Side-chain replacements in a minibinder against a Spo0A-like protein

The target was a Spo0A-like protein from Clostridium.

Target sequence: MDKGQDKVIKFYIENSIEIGEFSLEKEVNELLSEFITPYKRSFEAIKIGVILLVNNIEYRNKATKLYEKIAEILDSTYSSIYRSIRYSLDVAYWQGRLKNKSIGEYKFIEPQTKPTPFEFMNMIREQISTKMNRCFVAKSKALKGGDVIG

Starting binder sequence: MLDSIIKKIKAIKETASPSNKIRLEQLELFAEMADNQAKAYAKTGSKKAIADALEFLKELFKNAKNKLQGENKEEIQELIKELEAEIKKVKAQ

Computed backbone of the complex, before any changes:
Amino acid sequence: MDKGQDKVIKFYIENSIEIGEFSLEKEVNELLSEFITPYKRSFEAIKIGVILLVNNIEYRNKATKLYEKIAEILDSTYSSIYRSIRYSLDVAYWQGRLKNKSIGEYKFIEPQTKPTPFEFMNMIREQISTKMNRCFVAKSKALKGGDVIG
Amino acid sequence: MLDSIIKKIKAIKETASPSNKIRLEQLELFAEMADNQAKAYAKTGSKKAIADALEFLKELFKNAKNKLQGENKEEIQELIKELEAEIKKVKAQ
Repeated sequence: MDKGQDKVIKFYIENSIEIGEFSLEKEVNELLSEFITPYKRSFEAIKIGVILLVNNIEYRNKATKLYEKIAEILDSTYSSIYRSIRYSLDVAYWQGRLKNKSIGEYKFIEPQTKPTPFEFMNMIREQISTKMNRCFVAKSKALKGGDVIG
Repeated sequence: MLDSIIKKIKAIKETASPSNKIRLEQLELFAEMADNQAKAYAKTGSKKAIADALEFLKELFKNAKNKLQGENKEEIQELIKELEAEIKKVKAQ
């Protein structure tokens, strides 16, 4: 069996977050699919990058370290990962999937608003973090509804 | 309200194994979310909502502790005790 797949499986298990109905991998997958056509490695590379950004606040300002970690997980190189992600964003931009859309306060307006790969992943991370926080609030209230005298 | 606990998680991460470090990063994230939520509820004066947020954080800490190995498990157990003390303070106010 491919040892690269073992690293990817281990990554998703170790970086999982579940809060009520919120599942980190599922939520990132669903949100990314609104902008990036799901293809093999490039879609997965972006997803891994976003999950890393959610789970590791120090990556927010360390693009090189982020791409190196994605490359490590996917048994690839920094250059290959960066080019793959850039290409996927270029395709999404050309297909109009980024046009007149927004993630939080960021707006995609052709041609002046195409984000860098790092900017895009952080925009997605910010939206995912917002939803995660809302699910945290909702779940804490659900536990109150089921309170027992302690 | 959670500043001490967050600082302690950051310190524990410095020497943690790679596997434990991932879980400690998640605990730091959860603590920050709970701290932000508690600060927001403090503005409205809702002691019960603050306690509820901290109780849920405690549940998340207990779940994460079960996945940790070695001394980090014991260190997180001590943070759970600190969190229980904070919850009692909030309820007593």

All structures and binding outcomes described here were computed, not measured.

Round 1 changed the binder's glutamate 25 to serine, and this form was predicted to perform better than the starting design. On the second helix, Glu25 had sat near the target's Glu58, whereas Ser25 only grazed the target's Asn55 and Asn56. The benefit probably came from removing repulsion between two negative charges. This design became the running best.

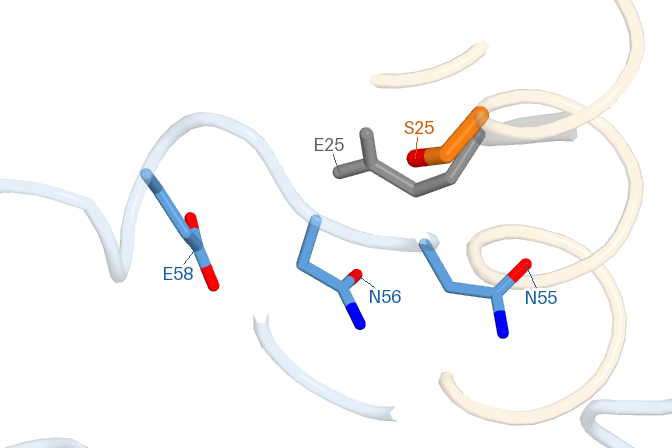
Glutamate 25 (gray) to serine (orange), with the target's Asn55, Asn56 and Glu58 in blue. Only one of the repeated predictions is pictured each time, with dashes for its possible hydrogen bonds; the text follows the consensus of the predictions, so the two can differ.

In round 2, taking on phenylalanine 56 to leucine brought a large improvement in predicted binding. From the third helix, Phe56 had rested against the target's Ile19, Phe136, Lys139, Ser140 and Leu143. Leu56 kept all of these except Ile19, which suggests that a smaller, still hydrophobic side chain fitted more comfortably than a rigid ring. Leu56 was carried forward with Ser25.

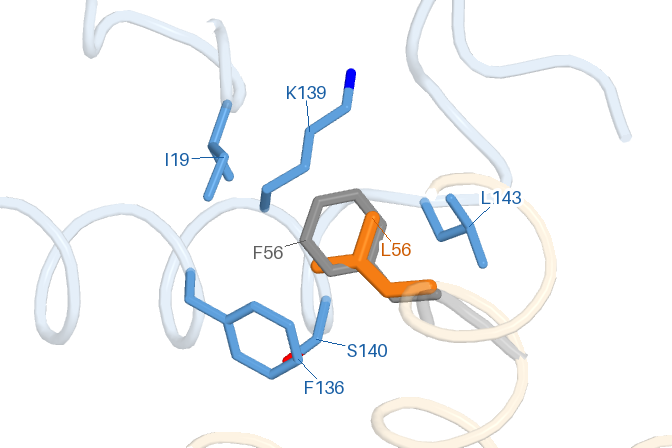
Phenylalanine 56 to leucine, with the target's Ile19, Phe136, Lys139, Ser140 and Leu143.

Round 3, methionine 33 to asparagine, was a large loss for predicted binding. Met33, on the second helix, had nestled against the target's Met132, Asn133 and Phe136. With Asn33, the binder could not be placed reliably on the target. A short polar amide was probably a poor partner for this mostly oily patch, and Met33 stayed.

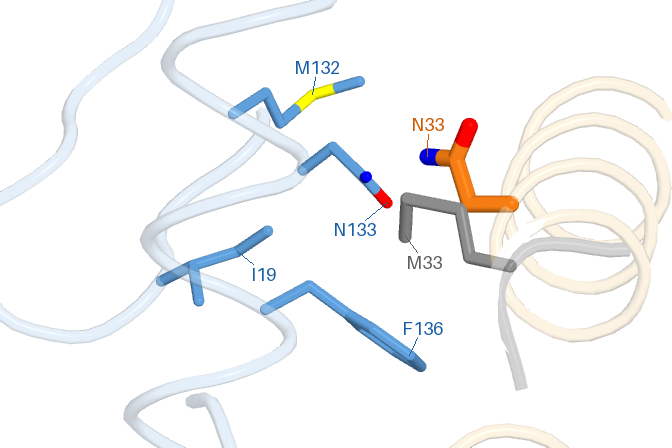
Methionine 33 to asparagine, with the target's Met132, Asn133 and Phe136.

Round 4, methionine 33 to isoleucine, left the modelled complex about as stable as the running best. Ile33 met the same target residues as Met33, suggesting that another sizeable hydrophobic side chain could do the job. Offering no clear gain, it was not adopted.

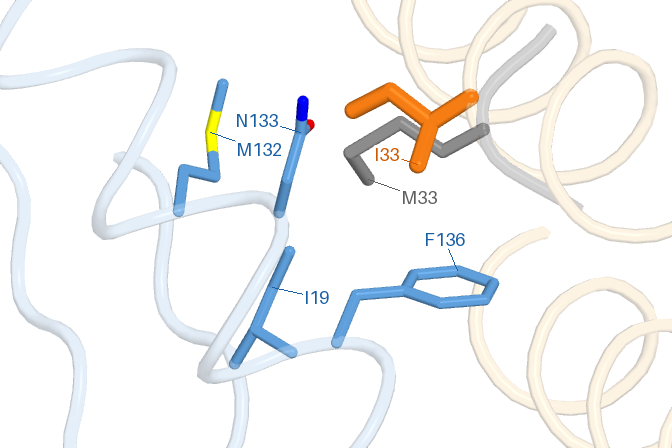
Methionine 33 to isoleucine, beside the target's Met132, Asn133 and Phe136.

In round 5, the glutamate 59 to aspartate form was predicted to perform on a par with the running best. Glu59, on the third helix, had no persistent contact with the target, and Asp59 only brushed the target's Leu143. Shortening a peripheral side chain while keeping its charge seemed to matter little, and Glu59 remained.

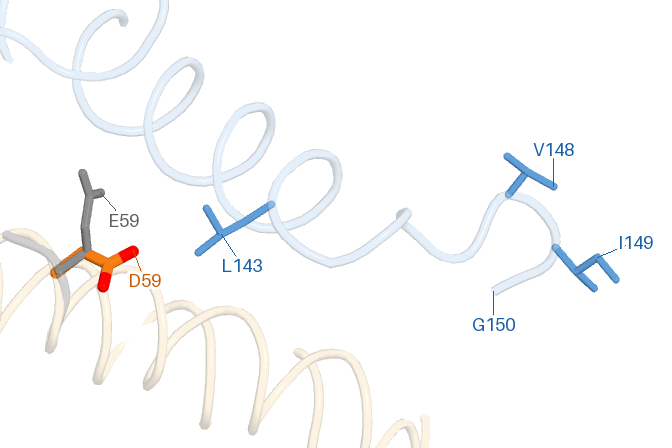
Glutamate 59 to aspartate, with the target's Leu143, Val148, Ile149 and Gly150.

When the binder took on glutamine 26 to tyrosine in round 6, the result was a large loss of predicted binding. Gln26, on the second helix, had hydrogen-bonded to the target's Ser16 backbone and Asn55 while lying against Ile17 and Asn55. The tyrosine form gave no trustworthy bound arrangement. Glutamine's slender amide can both donate and accept hydrogen bonds, in a geometry that a bulky ring probably could not reproduce. Gln26 was retained.

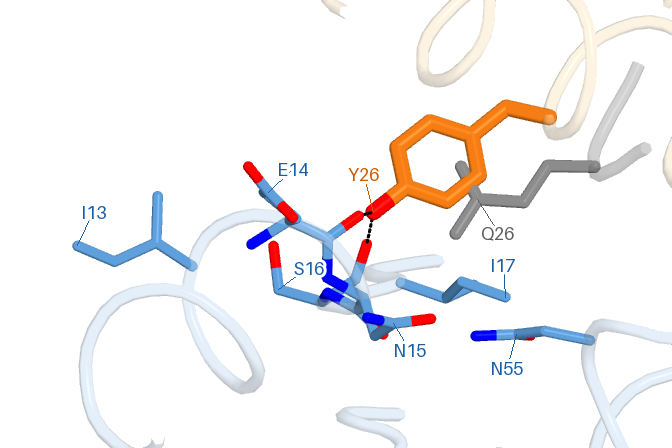
Glutamine 26 to tyrosine, with the target's Ser16, Ile17 and Asn55.

Round 7, methionine 33 to threonine, was a heavy loss for computed binding. Thr33 still touched the target's Asn133 and Phe136 and added a hydrogen bond to Asn133, but it no longer reached Met132. The binder's Arg23 also lost its bond to the target's Ser16 backbone. The new hydrogen bond apparently could not repay the lost hydrophobic contact, and the replacement was dropped.

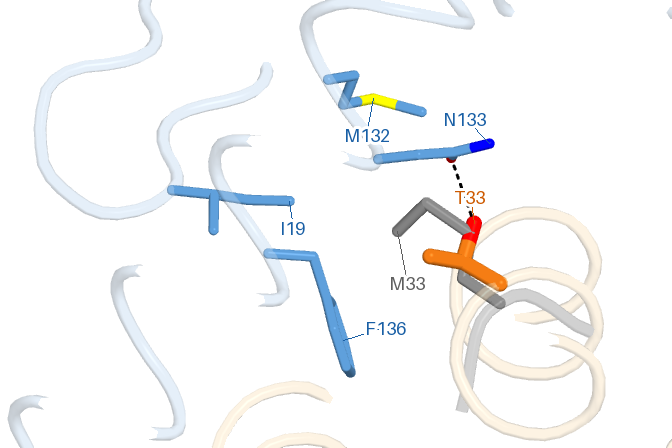
Methionine 33 to threonine, with the target's Met132, Asn133 and Phe136.

Round 8, methionine 33 to glutamine, strongly destabilized the modelled complex. Gln33 lost the target's Met132 and only skimmed Asn133 and Phe136, while the binder's Gln26 no longer lay against the target's Asn55. Because glutamine is about as long as methionine, this pointed to polarity as the problem. Met33 again stayed.

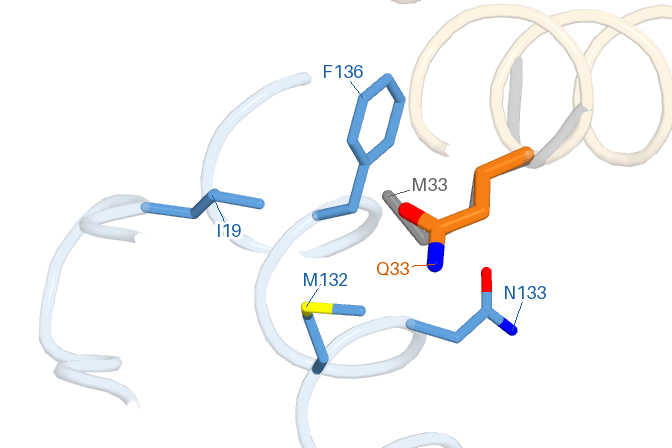
Methionine 33 to glutamine, near the target's Met132, Asn133 and Phe136.

In round 9, the leucine 56 to alanine form was predicted to perform worse than the running best. Ala56 kept the target's Phe136 and Ser140 but fell short of Lys139 and Leu143. Elsewhere, the binder's Glu59 gained a salt bridge to the target's Lys139, and its Gln26 lost close packing with the target's Asn55. Leucine was kept: it seemed to offer the reach that alanine lacked without the bulk of phenylalanine.

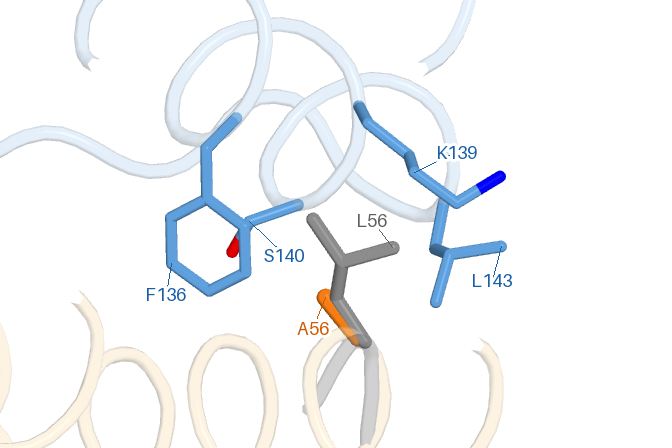
Leucine 56 to alanine, with the target's Phe136, Lys139, Ser140 and Leu143.

Taking on glutamate 59 to methionine in round 10 produced essentially no change in predicted binding. Met59 made only glancing contact with the target's Lys139 and Leu143, and the binder's Arg23 lost its bond to the target's Ser16 backbone. The position was probably too peripheral to reward a hydrophobic side chain, and Glu59 remained.

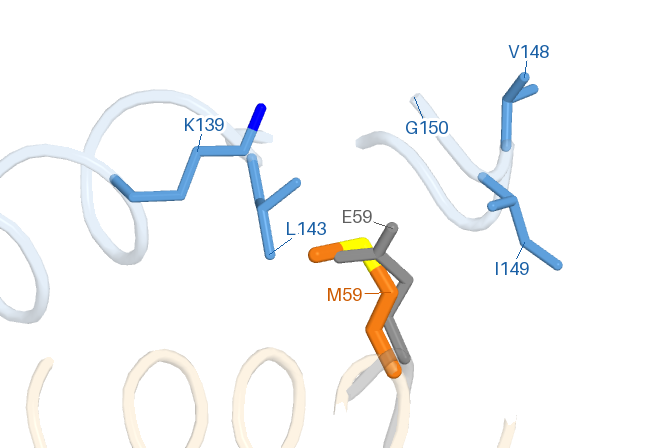
Glutamate 59 to methionine, with the target's Lys139, Leu143 and Val148.

Round 11, isoleucine 22 to histidine, was a large loss for predicted binding. Ile22, on the second helix, had leaned on the target's Glu14 and Asn15, whereas His22 kept only Glu14. The binder's Arg23 lost its bonds to the target's Ile13 and Ser16 backbone, and its Gln26 no longer rested on the target's Asn55. A new hydrogen bond from Ser25 to the target's Asn56 and a contact from Leu29 to the target's Val54 did not compensate. The flat, polar ring may have shifted how the helix sat, and Ile22 was retained.

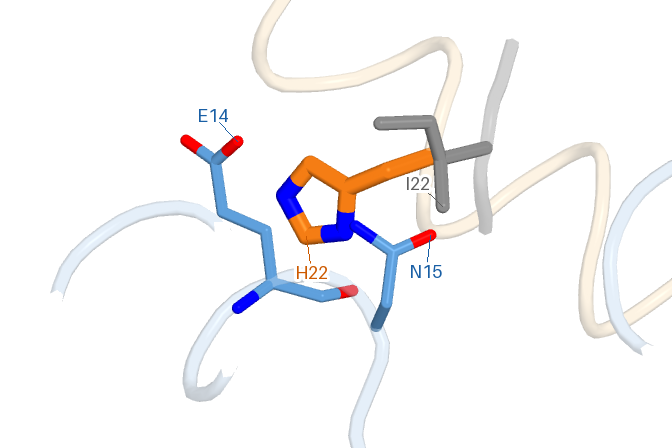
Isoleucine 22 to histidine, with the target's Glu14 and Asn15.

Round 12, leucine 27 to isoleucine, left the predicted stability of the complex about the same. Neither side chain at this second-helix position engaged the target consistently, which probably explains the tolerance. The binder's Arg23 traded its bond to the target's Ser16 backbone for contact with Glu14. Leu27 stayed.

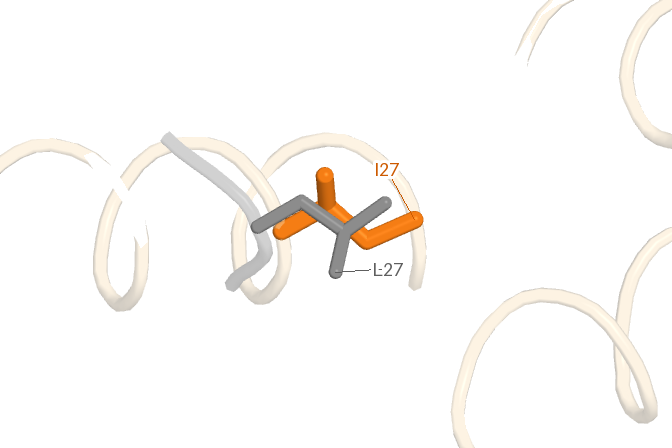
Leucine 27 to isoleucine, with no target residue near enough to be drawn.

In round 13, the aspartate 52 to histidine form was predicted to perform much like the running best. Asp52, on the third helix, had lightly touched the target's Ser140 and Leu143. His52 settled against Ser140, and the binder's Arg23 gained contact with the target's Glu14. These contacts evidently added little, and Asp52 was kept.

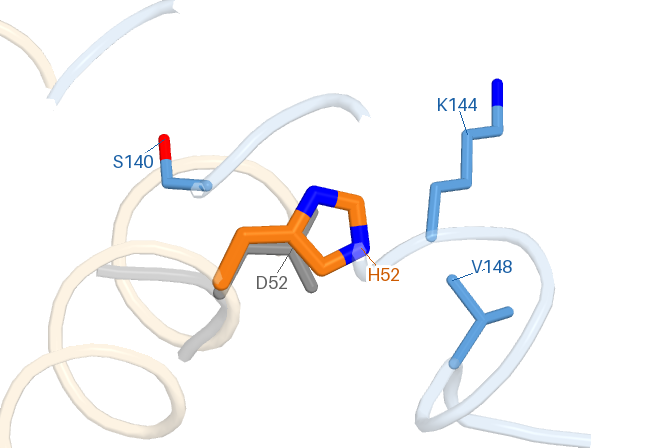
Aspartate 52 to histidine, with the target's Ser140, Lys144 and Val148.

When the binder took on phenylalanine 30 to tyrosine in round 14, predicted binding was essentially unchanged. From the second helix, either ring covered the target's Ile17 and Ile19. The ring seemed to supply the useful hydrophobic contact, with the added hydroxyl merely tolerated. Phe30 remained.

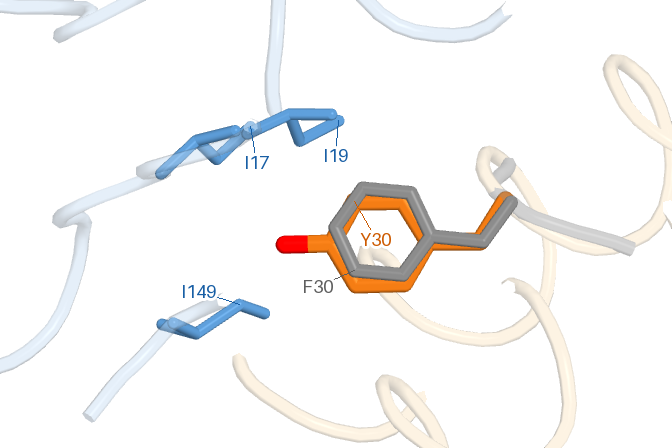
Phenylalanine 30 to tyrosine, with the target's Ile17, Ile19 and Ile149.

Round 15, arginine 23 to lysine, was neutral for predicted binding. Arg23, on the second helix, had hydrogen-bonded to the target's backbone at Ile13 and Ser16, and Lys23 bonded to the backbone at Glu14 instead. Either long, positively charged donor could apparently find a carbonyl along this stretch. Arg23 was retained.

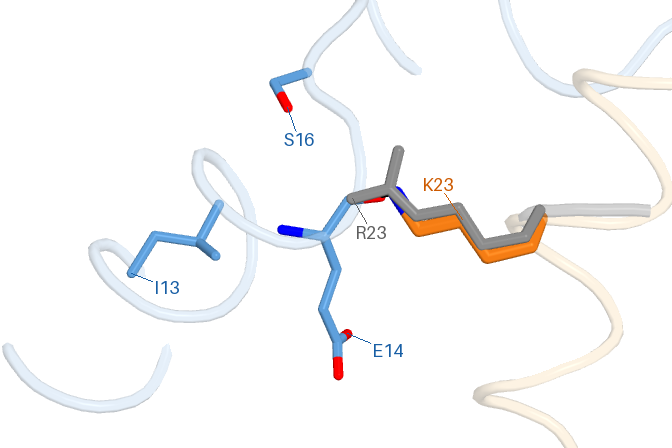
Arginine 23 to lysine, with the target's Ile13, Glu14 and Ser16.

Round 16, glutamine 37 to asparagine, stabilized the modelled complex. Gln37, on the second helix, had lain against the target's Phe136 and Val137, whereas the shorter Asn37 hydrogen-bonded to the target's Asn133. The binder also gained contacts from Ala53 to the target's Phe136 and from Arg23 to the target's Glu14, plus a hydrogen bond from Gln26 to the target's Asn15 backbone. The shorter amide may have let the whole binder seat more closely. Asn37 joined the running best.

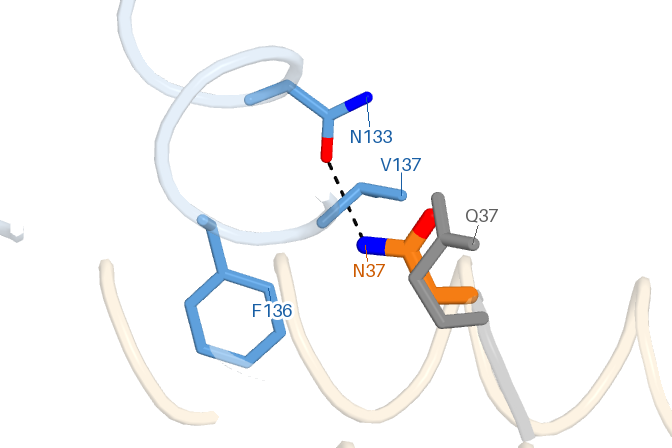
Glutamine 37 to asparagine, with the target's Asn133, Phe136 and Val137.

In round 17, the methionine 33 to serine form was predicted to perform far worse than the running best. No dependable bound structure emerged. Small, polar serine presumably could not cover the target's Met132, Asn133 and Phe136 as Met33 had, and it was discarded.

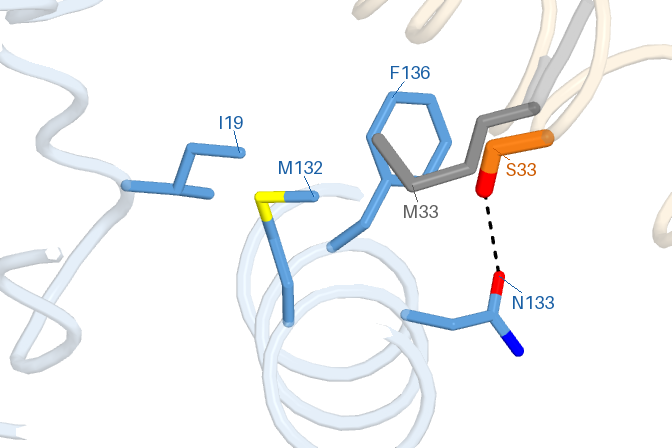
Methionine 33 to serine, with the target's Met132, Asn133 and Phe136.

The best design overall combined glutamate 25 to serine, phenylalanine 56 to leucine and glutamine 37 to asparagine. It was predicted to bind far better than the starting design, with a confidently modelled interface.

Final binder sequence: MLDSIIKKIKAIKETASPSNKIRLSQLELFAEMADNNAKAYAKTGSKKAIADALELLKELFKNAKNKLQGENKEEIQELIKELEAEIKKVKAQ

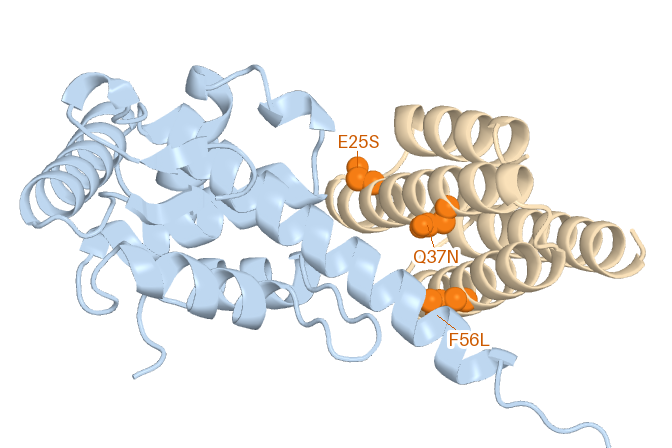
The final complex, with the target pale blue, the binder pale orange and the replaced side chains Ser25, Asn37 and Leu56 as orange spheres.

The predictions favored well-fitted hydrophobic side chains against the target helix bearing Met132, Phe136 and Leu143. Binder position 33 needed a sizeable nonpolar residue, methionine or isoleucine, and position 56 did best with leucine. Beside them, asparagine at binder position 37 supplied a hydrogen bond to the target's Asn133, and either phenylalanine or tyrosine at 30 covered the target's Ile17 and Ile19. The binder's Leu29, Ala34, Ala53 and Leu60 also lined this surface but were never varied.

Toward the target's Ile13 to Ser16 and Asn55, the predictions favored a binder with isoleucine at 22, arginine or lysine at 23, a small neutral serine at 25 and a hydrogen-bonding glutamine at 26. Binder positions 27, 52 and 59 were indifferent to the replacements tried. The predictions argued against polar residues at 33, tyrosine at 26, histidine at 22, phenylalanine or alanine at 56, and a negative charge facing the target's Glu58.